Scientist: The target is a putative anti-sigma regulatory factor, a serine/threonine protein kinase from Methanomicrobiaceae, or possibly one domain of it: MEEVTIDAAISSLPGALSSVTEILGRLGVPEKTVRELELAVDEAVTNIMLHGYTSLEGLIRLSCQRDGDMVRIRIEDEAPPFDPTEVPEPDLGGDADERPIGGLGIHFIRKMTDEIRYERTEGRNILILGKRIKTSDGR

The starting design is an 87-residue minibinder: EREFFDERDDFFEELREPFGNEFSPDDFEYAIDFFDDDDAILEIVLQFKKIRRQYLANGRVDRRIIREFKKLYEELVKRVRKIKRRR

Structure prediction before any mutation:
Amino acid sequence: MEEVTIDAAISSLPGALSSVTEILGRLGVPEKTVRELELAVDEAVTNIMLHGYTSLEGLIRLSCQRDGDMVRIRIEDEAPPFDPTEVPEPDLGGDADERPIGGLGIHFIRKMTDEIRYERTEGRNILILGKRIKTSDGR
Amino acid sequence: EREFFDERDDFFEELREPFGNEFSPDDFEYAIDFFDDDDAILEIVLQFKKIRRQYLANGRVDRRIIREFKKLYEELVKRVRKIKRRR
């Protein structure tokens, strides 16, 4: 299974993370990369649950794809619009008056990934996290 | 207006009381600088997030959660100090 759907309740996050890590393992993603993506997904989904969370309603959809040495995780939600790529990095913005998701959330996501893409379409937020796998044969 | 993280982040404030001045959120931020030096630090951060999720789901921090967090925090500080001595 390459797709996971959960309620936007924080209690659903552990199962979603476990499913994502299992899918990544079946895709042949090295264990360290799985751990790094787990942190990135944890931060991204936690922010969705916290900033759009006023009830236990709403869905979050997660899917994983591997294309050669590139792994992409797609995270879709129905919360109000929020683009995490607009949050400045600490070294770039450095401003204490800016308050990113979870204080450290976007920094962890950026550190653990090679690409981040955000779209808002048809009432949904779509966040795509991409990471290149380092393998000896370049697969 | 407050942004999306601070009203939901009472977890760190509830942990400050048991730790007093020993706990600093900056130690969590410093951990990210050491992910490449010691893979166990990434695992420690993942465990912190697991404990935080338990708080968010239950709405409270009990003695067991505090004890687990204290052990993880002490291990984090120990590992970071070891790396800094090598640099």
């Amino acid at each position: 299974m390459e797709e996971v759907t959960i309620d936007a309740a924080i209690s659903s996050l552990p199962g979603a993370l476990s499913s994502v890590t299992e899918i990544l393992g079946r895709l042949g993603v090295p264990e360290k990369t799985v751990r790094e993506l787990e942190l990135a997904v944890d931060e991204a989904v936690t922010n969705i649950m916290l900033h759009g969370y006023t009830s236990l309603e709403g869905l979050i959809r997660l899917s994983c794809q591997r294309d050669g040495d590139m792994v992409r995780i797609r995270i879709e939600d129905e919360a109000p619009p929020f683009d995490p790529t607009e949050v400045p990095e600490p070294d770039l913005g450095g401003d204490a008056d800016e308050r990113p998701i979870g204080g450290l959330g976007i920094h962890f996501i950026r550190k653990m990934t090679d690409e981040i893409r955000y779209e808002r379409t048809e009432g949904r937020n779509i966040l795509i996290l991409g990471k290149r796998i380092k393998t000896s044969d370049g697969r | 207006e407050r942004e999306f993280f601070d009203e939901r982040d009472d977890f760190f404030e509830e942990l400050r009381e048991p730790f007093g001045n020993e706990f600093s959120p900056d130690d969590f931020e410093y951990a990210i600088d050491f992910f490449d030096d010691d893979d166990a630090i990434l695992e420690i951060v993942l465990q912190f997030k697991k404990i935080r999720r338990q708080y968010l789901a239950n709405g409270r921090v009990d003695r067991r959660i505090i004890r687990e967090f204290k052990k993880l925090y002490e291990e984090l500080v120990k590992r970071v100090r070891k790396i800094k001595r090598r640099r």

How does it sit?

Colleague: The structures and binding effects here are computed, not measured, and may be mistaken. The binder's helix 2 lays F28, I32 and F35 against target F108. Its helix 3 runs past target R35 and L39, with K49 and R53 pairing with target acids. Near the binder's N-terminus, F4 touches target H51.

Scientist: True or false: D26->R/I32->V/F35->Y changes binding very little.

Colleague: False; predicted binding improves, making this the current lead. The pose shifts. Y35's hydroxyl can do what phenylalanine cannot, hydrogen-bonding to target E36. R26 reaches target R99 and the P100 backbone, while the smaller V32 keeps target F108 but leaves K111. Any of the three could be responsible.

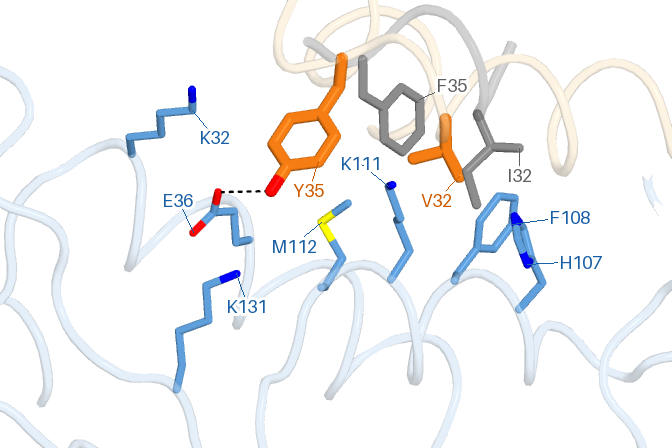
F35->Y and I32->V near target E36, F108 and M112, with old side chains gray, new ones orange and target residues blue. Throughout, dashed lines are the polar contacts of just the one model drawn; some don't hold up in repeat predictions, and the text doesn't count them.

Scientist: Could F5->I/L42->M boost affinity?

Colleague: No, it likely reduces it. M42 adds target M112 to its contacts, but I5 loses a faint touch on target H51, and binder R26 lets go of target P100. Those indirect losses may matter.

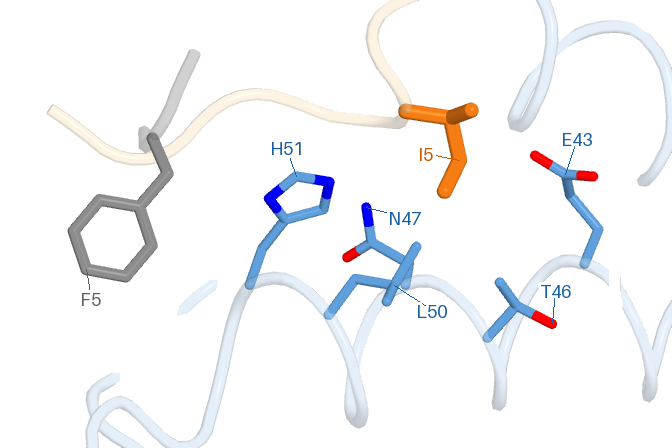
F5->I near target N47 and H51, with the old binder laid onto the new pose.

Scientist: Does F28->L/I66->E still hold on as well as the current lead?

Colleague: Yes, about as well in the prediction. Either residue at 28 only grazes target F108, and 66 makes no lasting contact, so little is at stake.

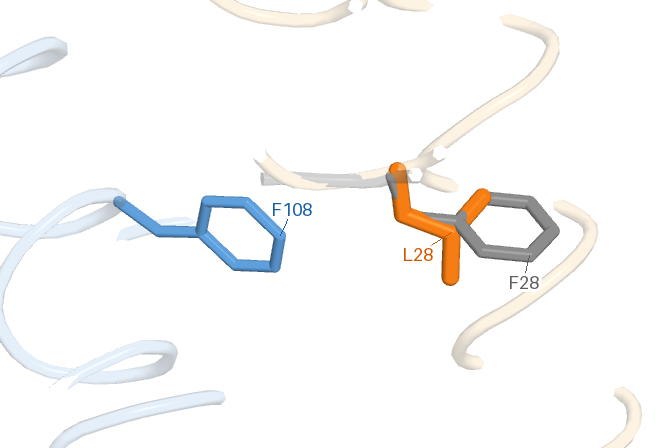
F28->L beside target F108.

Scientist: Is R26->W/Y35->H worse at binding?

Colleague: No, they're predicted to be comparable. H35 lacks tyrosine's hydrogen bond to target E36, and W26 trades a backbone hydrogen bond for broad packing on target P90, L92 and L104. Gains may offset losses, but the current lead stays.

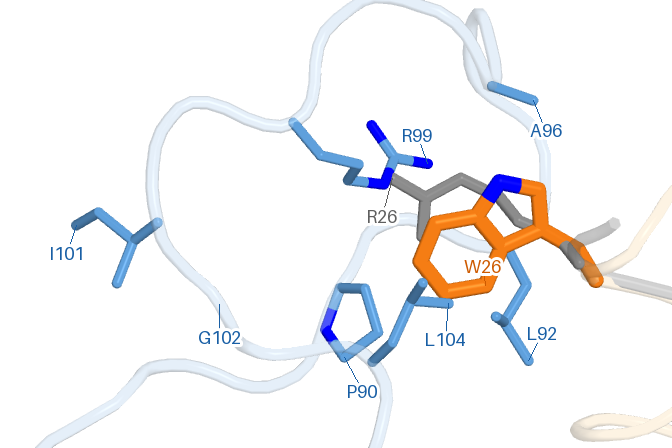
R26->W among target P90, L92, R99 and L104.

Scientist: True or false: Y30->R/R53->I makes little difference.

Colleague: True, as modelled. Position 30 stays peripheral. I53 gives up the salt bridge to target D42 but packs on L13 and P14, suggesting that a hydrophobic side chain can serve there too.

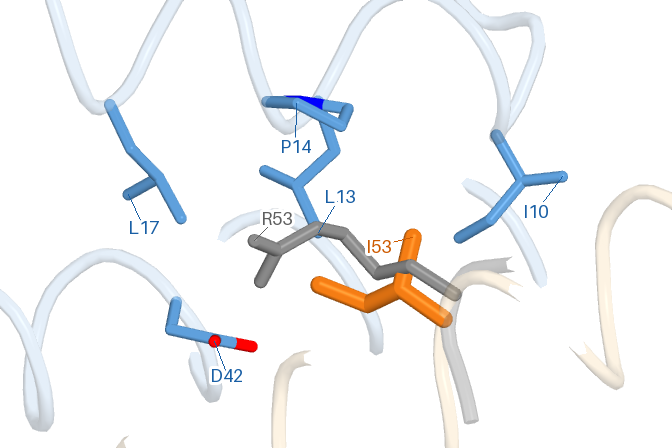
R53->I near target L13, P14 and D42.

Scientist: Could Y30->F/K49->S strengthen binding?

Colleague: No, it likely stays level. F30 makes no lasting contact. S49 loses lysine's packing and salt bridge but hydrogen-bonds to target E43. Binder R52 now pairs with that acid, perhaps compensating.

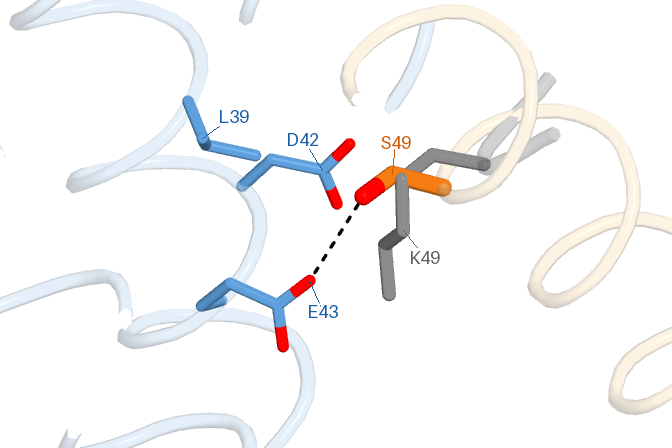
K49->S beside target L39, D42 and E43.

Scientist: Does D6->S/E7->L/D39->H hold on as well?

Colleague: No, it's predicted to hold less well. H39 packs on target K32 and S6 stays marginal, but L7 abandons target G102 and L104. Binder F4 and R26 also lose contacts, so the cost may be spread out.

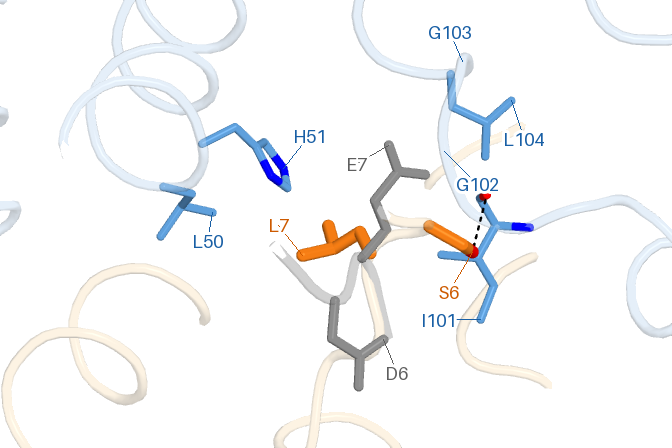
E7->L and D6->S near target L50, H51 and I101 through L104.

Scientist: Is R26->M/F28->T/D36->F a weaker binder?

Colleague: Yes, much weaker by prediction. F36 exchanges a salt bridge with target K32 for packing on K111 and M112, M26 loses its contacts, and T28 only brushes target L104. The pose shifts and binder F4 leaves target N47 and F82. Positions 26 and 28 have tolerated other changes, which casts suspicion on F36 without isolating it.

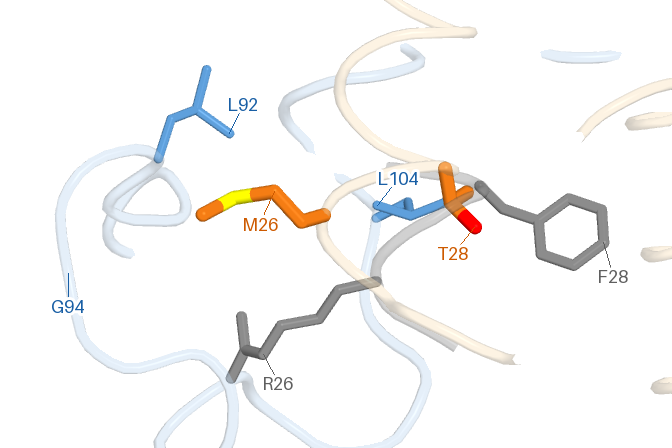
R26->M and F28->T near target L92, G94 and L104, with the old binder laid onto the new pose.

Scientist: True or false: F4->L/V32->Y hardly affects binding.

Colleague: False; computed binding deteriorates sharply. L4 loses the ring's contacts with target N47, H51 and F82. Y32 still meets target F108, though its bulk could disturb the fit. The lost ring is a plausible cause.

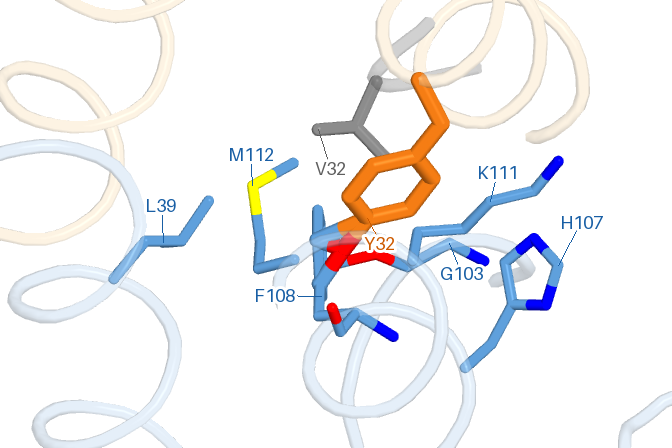
V32->Y near target H107, F108 and K111.

Scientist: Could E3->F/G20->Y raise affinity?

Colleague: Yes, it likely does, and this becomes the current lead. Position 3, previously unengaged, hydrogen-bonds to target N47 through its backbone, while Y20 stays clear of the target. Binder R2 gains target N47 and H51, and F4 gains G105, although R26 loses packing. The benefit seems to come from reseating the N-terminal loop, and either change could promote that.

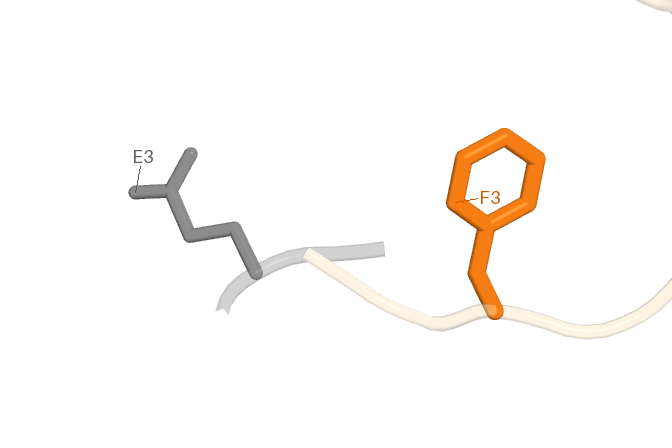
E3->F, with the old binder laid onto the new pose and no target residue close enough to draw.

Scientist: Does N21->S/K49->R keep as good a grip?

Colleague: No, the predicted grip is weaker. R49 retains lysine's salt bridges to target D42 and E43, and 21 stays out of contact. However, binder F5 loses the backbone hydrogen bonds to target L104 and G105 that it makes in the current lead. The local contacts don't explain why.

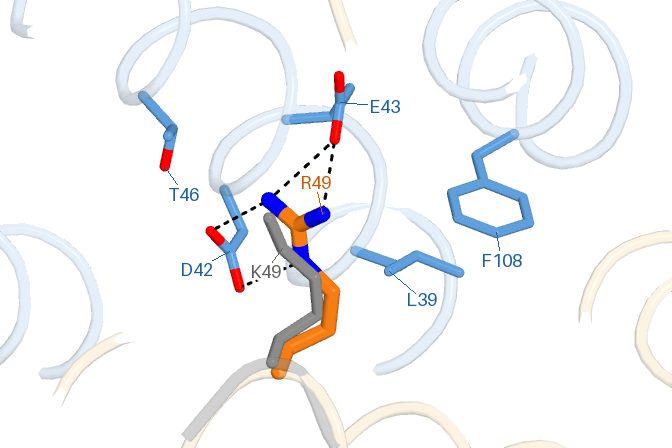
K49->R near target L39, D42 and E43.

Scientist: Is P25->Q/K49->R worse?

Colleague: Yes, far worse in the model. R49 again keeps both salt bridges, while Q25 loses a slight touch on target L104. F5's backbone bonds go again, and binder E29 leaves target H107. Proline's rigidity may help position helix 2, but that is an inference.

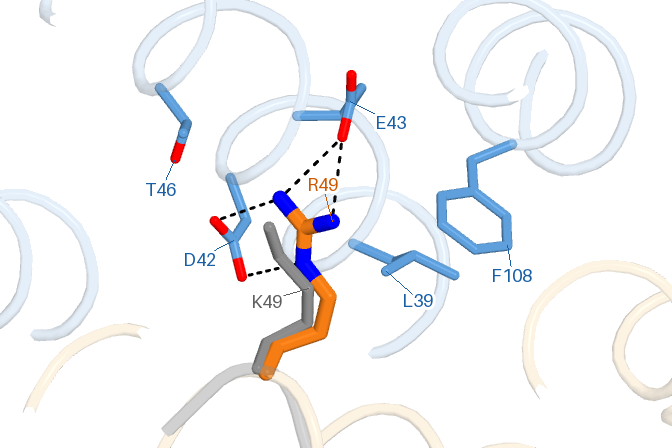
K49->R beside target D42, E43 and T46.

Scientist: True or false: R2->A/E7->F/R52->K leaves binding much the same.

Colleague: False; predicted binding falls steeply. A2 keeps target H51 but lacks arginine's reach to N47, G52 and F82. F7 leaves target I101, and K52 loses only marginal contacts. Binder F4 also slips off target F82 and P84, suggesting that the loop's contacts support one another.

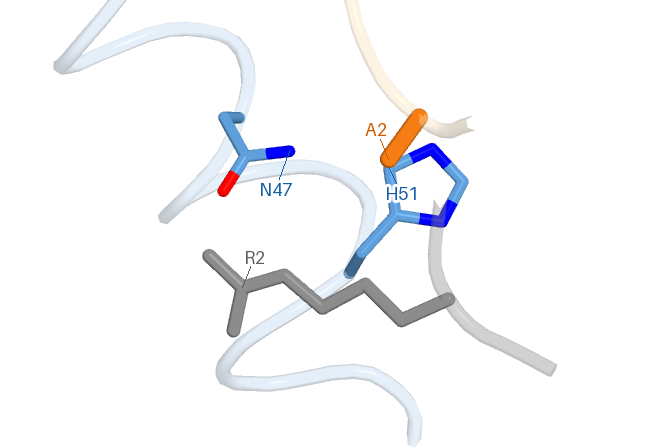
R2->A near target N47 and H51, with the old binder laid onto the new pose.

Scientist: Could V45->F/K49->R/R52->E tighten binding?

Colleague: No, it likely stays level. F45 covers target L39 and F108 as valine does, E52 makes no contact, and R49 adds a hydrogen bond to target T46. New salt bridges from binder R8 and D33 may offset the loop's lost hydrogen bonds to target N47. So arginine at 49 isn't always accompanied by a predicted loss.

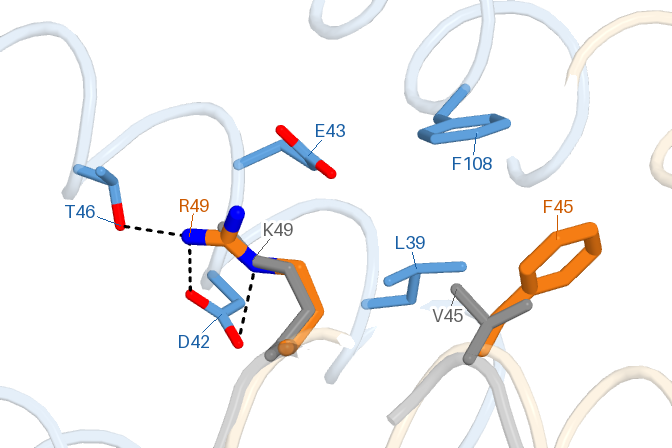
K49->R and V45->F near target L39, D42, E43, T46 and F108.

Scientist: Does R2->K/F5->P/L42->V hold on as well as before?

Colleague: No, far less well by prediction. K2 and P5 both disengage, the shorter V42 leaves target E36 and L39, and the pose shifts. Proline has no backbone NH to donate, so it probably suits the pairing with target L104 and G105 poorly.

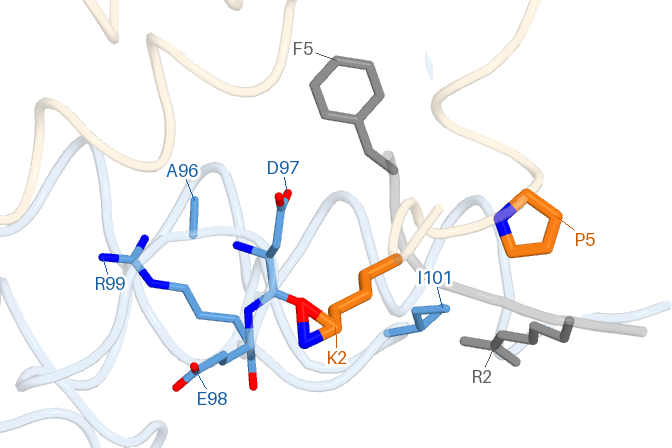
R2->K and F5->P near target A96 through R99 and I101, with the old binder laid onto the new pose.

Scientist: Is L42->W/E43->K/L56->N worse at binding?

Colleague: Yes, it's predicted to be far worse, with no reliable placement on the target, so the new contacts are unknown. Tryptophan might crowd leucine's spot by target L39. Lysine replaces the acid that pairs with target R35, and asparagine is a polar substitute for the leucine on target I10 and L50.

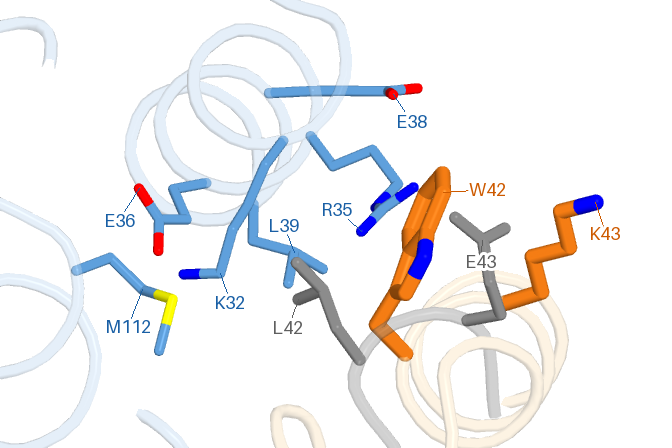
L42->W and E43->K with target R35, E36, E38 and L39.

Scientist: True or false: F3->L/F4->V/F5->E has little effect.

Colleague: False; modelled binding drops heavily. F4 nestles among target N47, F82, P84, G105, I106 and I109, whereas V4 reaches only H51. L3 and E5 lose their backbone hydrogen bonds, binder R2 detaches, and the pose shifts. Removing all three rings appears to unseat the loop.

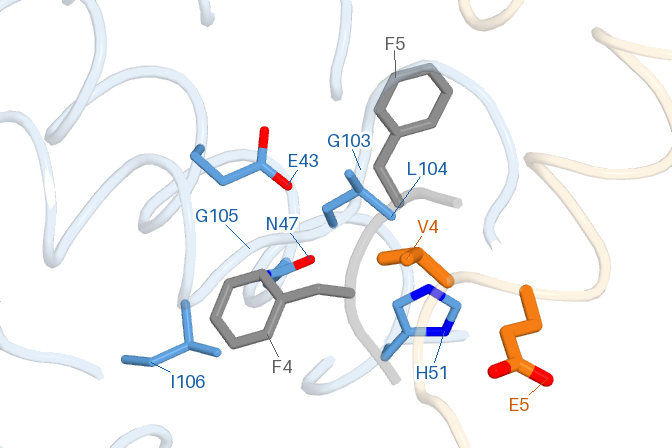
F4->V and F5->E near target N47, H51 and G103 through I106.

Scientist: Could F4->M/E7->M/D33->Y improve affinity?

Colleague: No, it likely reduces it greatly. M4 leaves the pocket, M7 only skims target I101, and Y33 swaps a hydrogen bond to target H107 for packing. Binder F3 moves onto target N47 and F82, but F5's backbone bonds vanish. A flexible hydrophobic chain seems a poor substitute for the ring at 4.

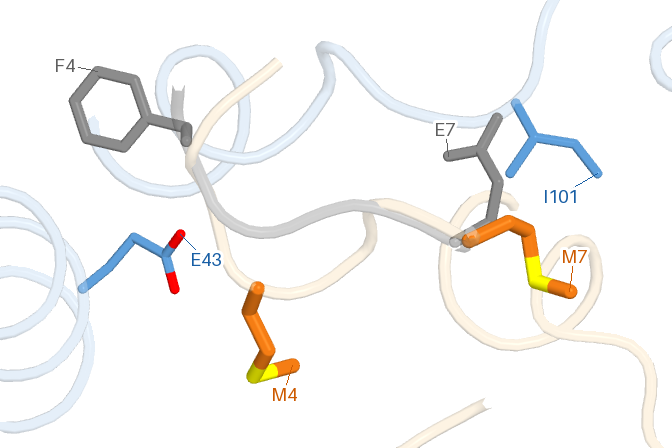
F4->M and E7->M near target E43 and I101, with the old binder laid onto the new pose.

Scientist: Does E7->R/R8->K/L46->G still hold on as well?

Colleague: No, it's expected to hold much less well. R7 and K8 both leave target I101. Glycine removes leucine's packing on target R35, E38 and L39 and may destabilize the helix. The pose shifts, with binder F5 moving into F4's site and R2 losing its contacts.

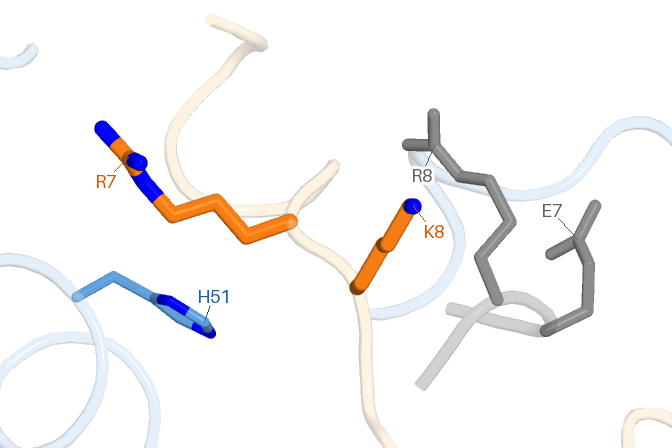
E7->R and R8->K near target H51, with the old binder laid onto the new pose.

Scientist: Which design comes out best overall?

Colleague: The one combining D26->R/I32->V/F35->Y with E3->F/G20->Y. Its interface is confidently modelled, and it's predicted to bind far better than the start: ERFFFDERDDFFEELREPFYNEFSPRDFEYAVDFYDDDDAILEIVLQFKKIRRQYLANGRVDRRIIREFKKLYEELVKRVRKIKRRR

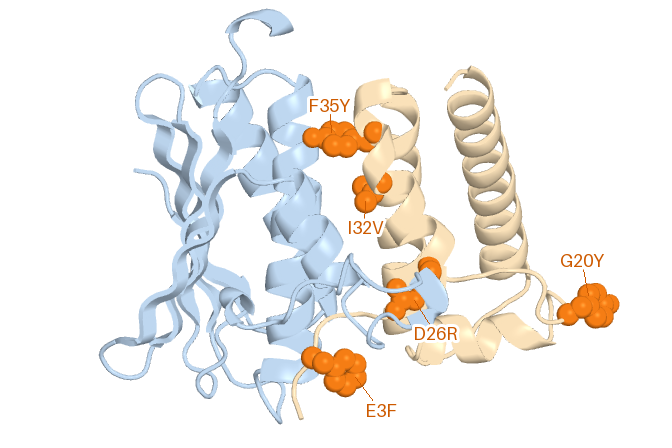
The whole final complex, with the target pale blue, the binder pale orange and side chains that differ from the start as orange spheres.

Scientist: So what does this target want from a binder?

Colleague: The predictions favor a well-seated N-terminal loop: phenylalanine at 4 against target F82, P84 and I109, arginine at 2 reaching target N47 and H51, and backbone hydrogen bonds from 3 and 5. On helix 2, the favored design has valine at 32 on target F108, tyrosine at 35 bonding to target E36, and aspartates at 33 and 36 meeting target H107 and K32.

On helix 3, it has hydrophobic residues at 42, 45 and 46 around target L39 and at 56 on target I10 and L50. Binder E43 pairs with target R35, and K49 with target D42 and E43. Positions 30, 49, 53 and 66 show some latitude.

The predictions argue against replacing R2 or F4, putting proline at 5 or glycine at 46, and stripping out P25 or the acids at 36 and 43. Every variant combines changes, so each individual assignment remains an inference.